# A nanobody against a putative D-mannonate oxidoreductase

The target was a putative D-mannonate oxidoreductase from Enterobacteriaceae: MQNTLLTAKATLPGYDRNKLVPRIVHLGFGAFHRAHQAVYADILAAEHGSDWGYTEVNLIGGEQQIADLNHQDKLYTVAEMSADAWTARVVGVVKQALHAQVDGLETVLEAMCEPQVAIISLTITEKGYCHSPATGELMLDTR

The starting nanobody was: DVQLVESGGGLVQPGGSLRLSCAASESIERIFSLAWYRQGPGEQRELVAVITRDGSTKYADSVKGRFTISRDNAKNMVYLLMSNLRPEDTAVYYCNRKNFSPWGQGTQVTVSS

All structures and outcomes described here were computed, and none was measured in an experiment.

## CDR3, CDR1 and the target's acidic helix

In round 1, with p.Phe32Val/p.Phe100Trp (numbered sequentially along the chain), predicted binding went down sharply. In the starting binder, Phe32 of CDR1 had rested on the target's helical Glu106 and Glu110, while Phe100 of CDR3 lay against target Pro22, Lys95 and Gln96. The variant could not be placed reliably on the target, so neither the smaller valine nor the bulkier tryptophan could be singled out as the cause. The starting design remained the running best.

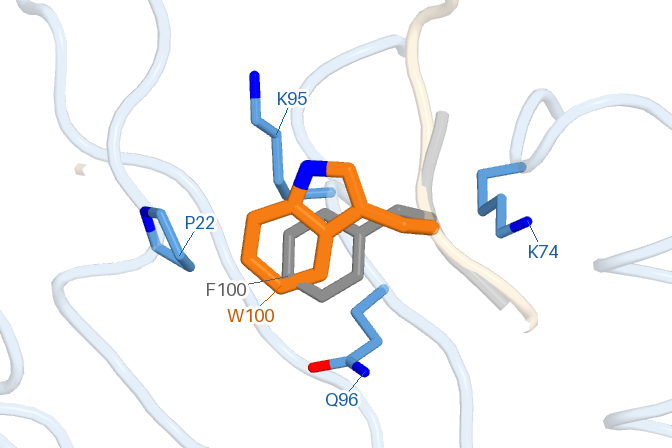
The p.Phe100Trp mutation, with the old side chain gray, the new one orange, and target Pro22, Lys74, Lys95 and Gln96 blue. The close-ups each come from a single predicted structure, whose polar contacts are dashed; a bond that most other predictions lack is treated as absent in the text.

In round 2, the p.Ile31Asn/p.Phe32Gly substitutions enhanced predicted affinity. Binder Ile31 had made no steady contact, whereas Asn31 lay against target Glu114 and hydrogen-bonded to it, as suits an amide beside a carboxylate. Gly32 gave up the ring's packing but reached Glu114 through its backbone. Binder Arg30 also met target Pro115, and the binder's Ser33 backbone bonded to Glu110, although salt bridges from binder Asp1 and Arg53 were lost. Removing the ring may have let CDR1 settle closer to the helix, but the two mutations were not tested apart. Both were carried forward.

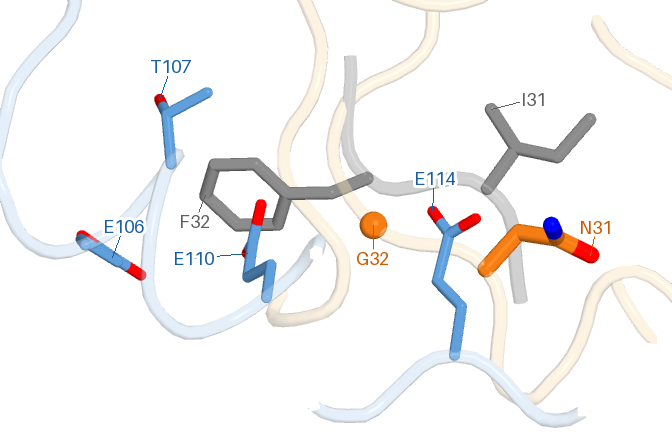
The p.Ile31Asn/p.Phe32Gly mutations beside target Glu106, Thr107, Glu110 and Glu114.

Carrying p.Gly32Tyr in round 3, the binder was predicted to bind far less readily. Tyrosine leaned on target Glu114 in place of glycine's backbone hydrogen bond, and the bonds from binder Asn31 to Glu114 and from the binder's Arg53 backbone to target Glu110 disappeared. The ring probably held the loop away from its polar partners, and Gly32 stayed.

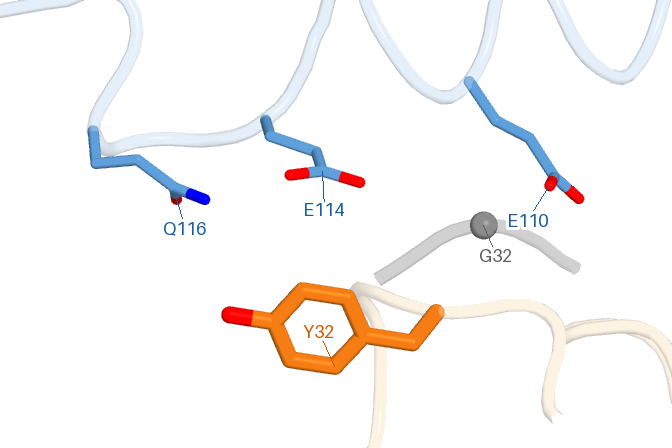
The p.Gly32Tyr mutation with target Glu110, Glu114 and Gln116.

## CDR2 and the neighbouring loops

Adding p.Asp54Tyr/p.Asn99Leu in round 4 made modelled binding much weaker. Binder Asp54 had sat near the like charge of target Glu106. Binder Asn99 had touched target Asn70, hydrogen-bonded to Asp103, and used its backbone to bond with Lys74 and Ala97. No dependable arrangement emerged for the variant, which was dropped. Leucine cannot replace an amide's hydrogen bond, a plausible cost, though the tyrosine may also have contributed.

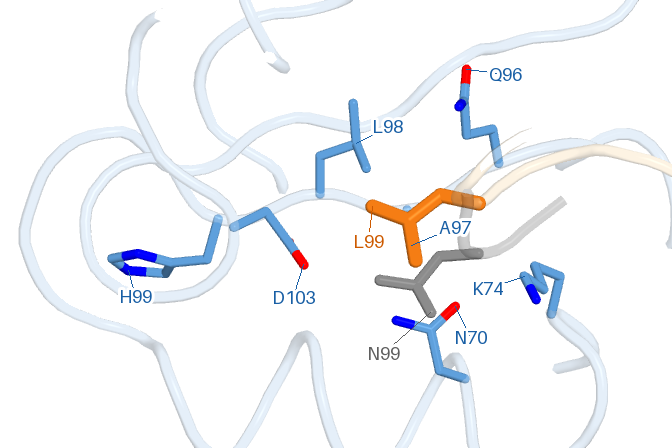
The p.Asn99Leu mutation, laid onto the earlier design's pose, near target Asn70, Lys74, Ala97 and Asp103.

In silico, the affinity of round 5's p.Arg30Met/p.Asp54Ser variant was on par with the running best. Ser54 replaced the like-charge pairing with a hydrogen bond to target Glu106. However, Met30 lost arginine's contact with target Pro115, and binder Asn31 and Gly32 lost their bonds to Glu114. Gains and losses may have cancelled, and neither mutation was kept.

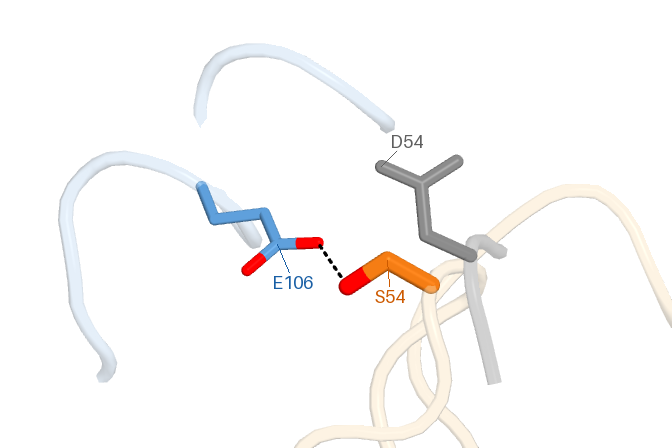
The p.Asp54Ser mutation beside target Glu106.

Predicted binding under p.Arg53Leu, in round 6, was preserved. Binder Arg53 had bonded to target Glu110 through its backbone, and leucine kept that bond while adding some packing on the same glutamate. The positive charge therefore seemed dispensable in this pose, despite the acidic surroundings. The running best was unchanged.

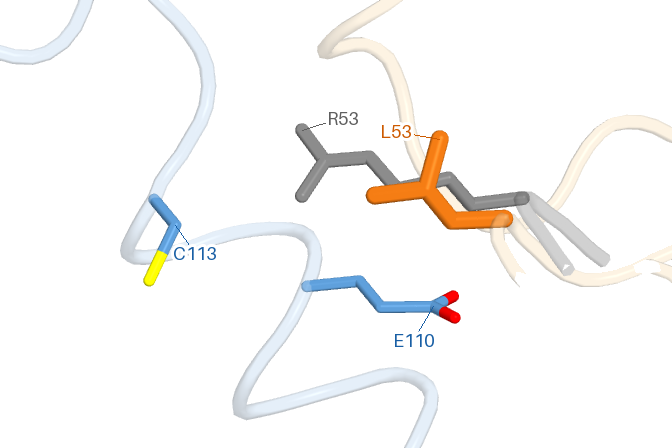
The p.Arg53Leu mutation with target Glu110 and Cys113.

## CDR3 along the target strand, and CDR1 at Glu114

With p.Ser101Trp in round 7, predicted binding went up greatly. Binder Ser101 had hydrogen-bonded to target Asp73 and Lys74. Tryptophan gave up those bonds but spread across target Arg17, Asn18, Asp73, Lys74 and Lys95, keeping the main-chain pairing with Lys95. Arginine and lysine have long aliphatic stems on which an indole can lie, which probably explained why such a charged patch favored a large aromatic. Trp101 joined the running best.

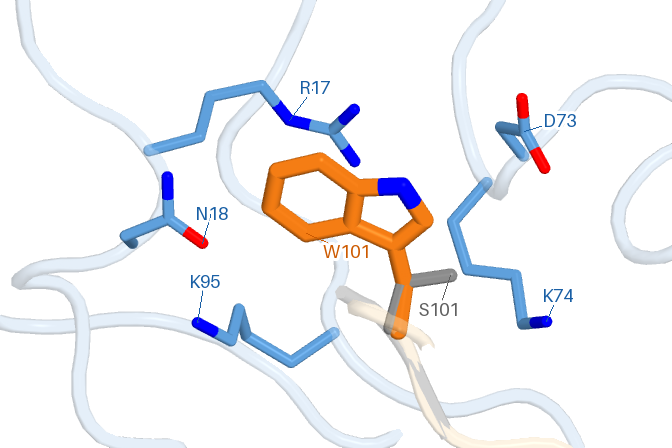
The p.Ser101Trp mutation among target Arg17, Asn18, Asp73, Lys74 and Lys95.

In round 8, the p.Gly32Ser substitution reduced computed affinity. Serine retained the backbone bond to target Glu114, added a side-chain bond to it, and pressed against both Glu110 and Glu114. Elsewhere, binder Asp1, Asn31 and Thr52 lost their packing on target Val21, Glu114 and Glu106, respectively. Even a small side chain seemed to shift the binder enough to outweigh its local gains, so glycine was retained.

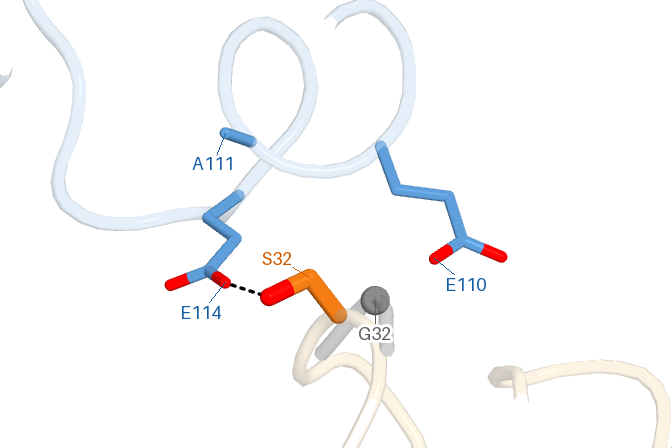
The p.Gly32Ser mutation beside target Glu110, Ala111 and Glu114.

Bearing p.Phe100Tyr/p.Pro102Val in round 9, the binder was expected to bind much less readily. Binder Phe100 had nestled against target Pro22, Lys95 and Gln96, while Pro102 only grazed target Asn18 and Lys95. The variant found no convincing position and was discarded. The added hydroxyl may have fitted poorly, or the loop may have needed proline's rigidity, and this round could not distinguish the two.

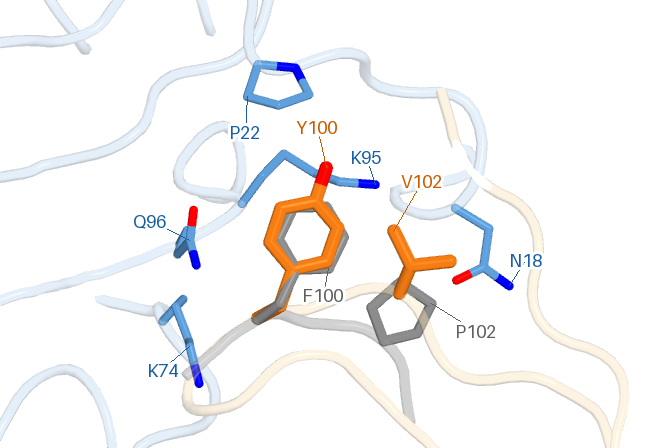
The p.Phe100Tyr/p.Pro102Val mutations with target Asn18, Pro22, Lys74, Lys95 and Gln96.

Adding p.Asn99Gly/p.Trp101Asp in round 10 made predicted binding far weaker. The pair removed both the amide that had bonded to target Asp103 and the indole that had covered the patch around target Asp73 and Lys74. The modelled complex was too uncertain to show new contacts or to apportion the loss, and neither mutation was carried forward.

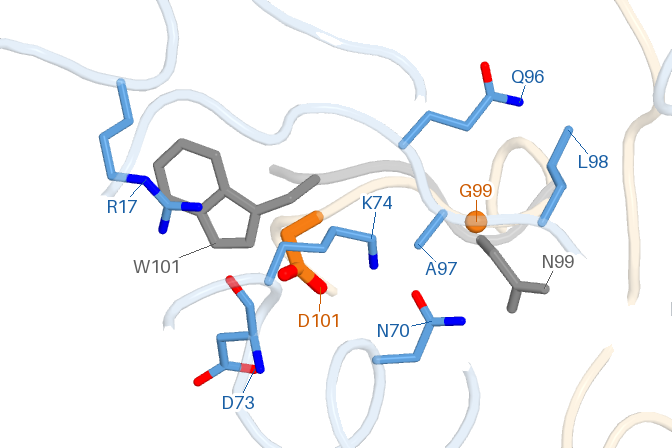
The p.Asn99Gly/p.Trp101Asp mutations near target Arg17, Asn70, Asp73, Lys74 and Ala97.

In silico, the affinity of round 11's p.Phe100Asn variant declined steeply relative to the running best. Without the phenyl ring against target Pro22, Lys95 and Gln96, the binder no longer had a well-defined placement. A small polar amide presumably could not substitute for nonpolar packing on the proline ring and the neighbouring side-chain stems. Phe100 stayed.

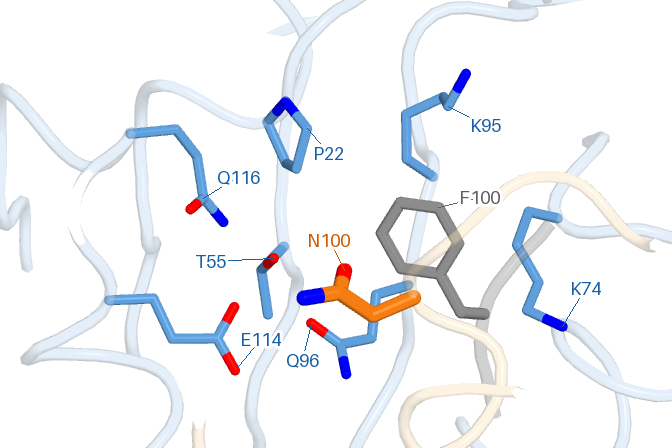
The p.Phe100Asn mutation, laid onto the earlier design's pose, with target Pro22, Lys74, Lys95 and Gln96.

Modelled binding under p.Trp101Asp alone, in round 12, was severely impaired. Aspartate kept the main-chain pairing with target Lys95 and formed a salt bridge with Lys74, but it lost most of the indole's packing and sat close to the like charge of target Asp73. The salt bridge apparently could not repay those costs, and Trp101 was retained.

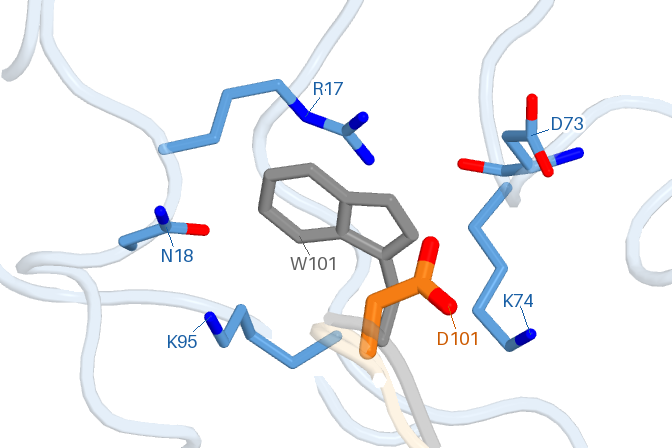
The p.Trp101Asp mutation among target Arg17, Asn18, Asp73, Lys74 and Lys95.

## The acidic stretch from Asp103 to Glu114

With p.Asn31Ala in round 13, predicted binding stayed put. Binder Asn31 had lain against target Glu114 and hydrogen-bonded to it, whereas alanine merely brushed it. That bond seemed to be worth little, hinting that the gain in round 2 owed more to removing phenylalanine or isoleucine than to adding the amide. The running best kept Asn31.

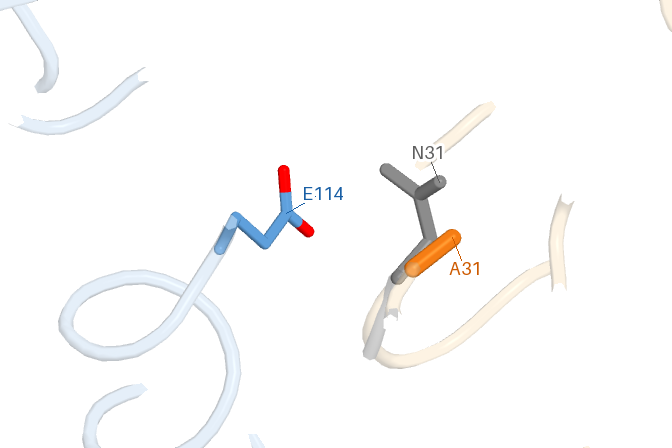
The p.Asn31Ala mutation beside target Glu114.

In round 14, the p.Thr52His substitution enhanced predicted affinity. Binder Thr52 had rested only on target Glu106, while histidine lay against both Glu106 and Glu110 and hydrogen-bonded to the latter. Binder Arg30 and Lys98 gained bonds to the backbones of target Cys113 and Asp103, and binder Ser33 met target Thr107, although Gly32 lost its bond to Glu114. An imidazole offers both a flat face and a hydrogen-bond donor, which likely suited two glutamates a helical turn apart. His52 was carried forward.

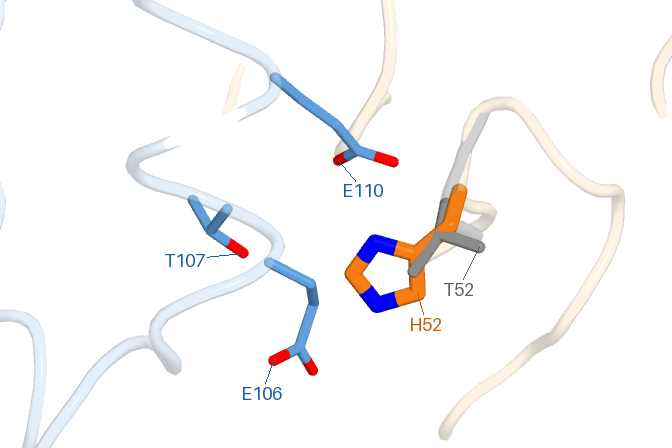
The p.Thr52His mutation with target Glu106, Thr107 and Glu110.

Given p.Gly32Tyr on this new background in round 15, the binder was predicted to bind less readily. Gly32 had only skimmed target Glu110 and Glu114. Tyrosine settled on Glu114 and Pro115, but binder Arg30 lost its hold on target Cys113 and Pro115, and binder Asn31 its bond to Glu114. As with the earlier tyrosine and serine, a side chain here seemed to gain contacts at the expense of other residues. Glycine stayed.

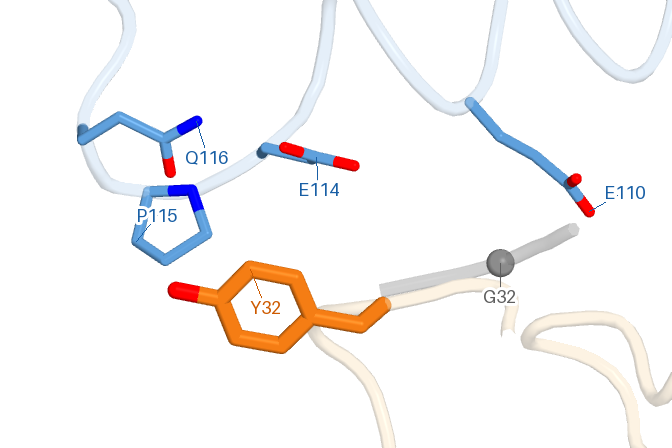
The p.Gly32Tyr mutation near target Glu110, Glu114, Pro115 and Gln116.

Adding p.Asn99Asp in round 16 made computed binding much weaker. Aspartate preserved the contact with target Asn70 and the main-chain pairing with Ala97, but lost the backbone bond to Lys74 and faced target Asp103 with a like charge instead of a hydrogen bond. Binder Lys98 also lost contacts with Asp103. Since the side chain's shape hardly changed, repulsion and the missing donor were the likely causes. The mutation was not kept.

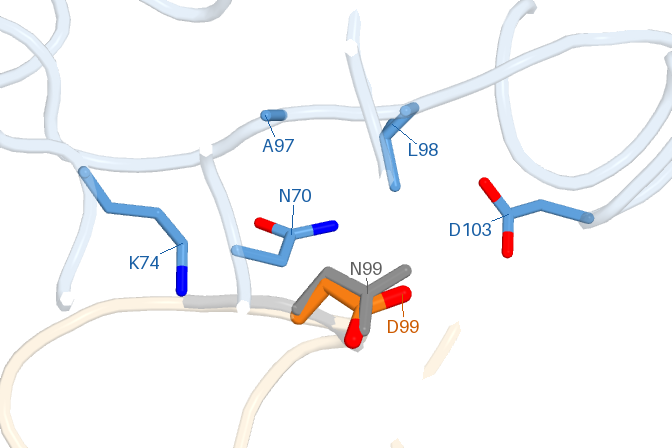
The p.Asn99Asp mutation among target Asn70, Lys74, Ala97, Leu98 and Asp103.

## The whole interface

The best design overall came from round 14 and carried p.Ile31Asn/p.Phe32Gly/p.Thr52His/p.Ser101Trp. Its interface was modelled with confidence, and its predicted binding was far better than that of the starting nanobody.

Its sequence was: DVQLVESGGGLVQPGGSLRLSCAASESIERNGSLAWYRQGPGEQRELVAVIHRDGSTKYADSVKGRFTISRDNAKNMVYLLMSNLRPEDTAVYYCNRKNFWPWGQGTQVTVSS

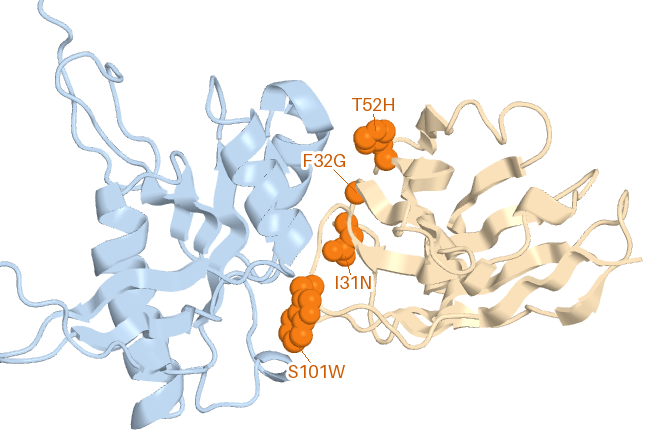
The final complex, with the target pale blue, the binder pale orange, and side chains that differ from the start as orange spheres.

The predictions favored a binder anchored by CDR3, with its backbone paired to target Lys95 and Ala97. That loop did best with a neutral amide at 99 facing target Asp103, phenylalanine at 100 against Pro22, and tryptophan at 101 across the patch around Arg17, Asp73 and Lys95. Along the acidic helix, the predictions preferred glycine at binder position 32 and histidine at 52. Binder Arg97 formed a salt bridge with target Glu114 in both the starting and final designs, but was never varied.

Binder positions 31 and 53 tolerated alanine and leucine, respectively, and 30 and 54 tolerated a joint change. The predictions argued against serine or an aromatic ring at 32, a small polar residue at 100, and a negative charge at 99 or 101, where the target already presented an aspartate.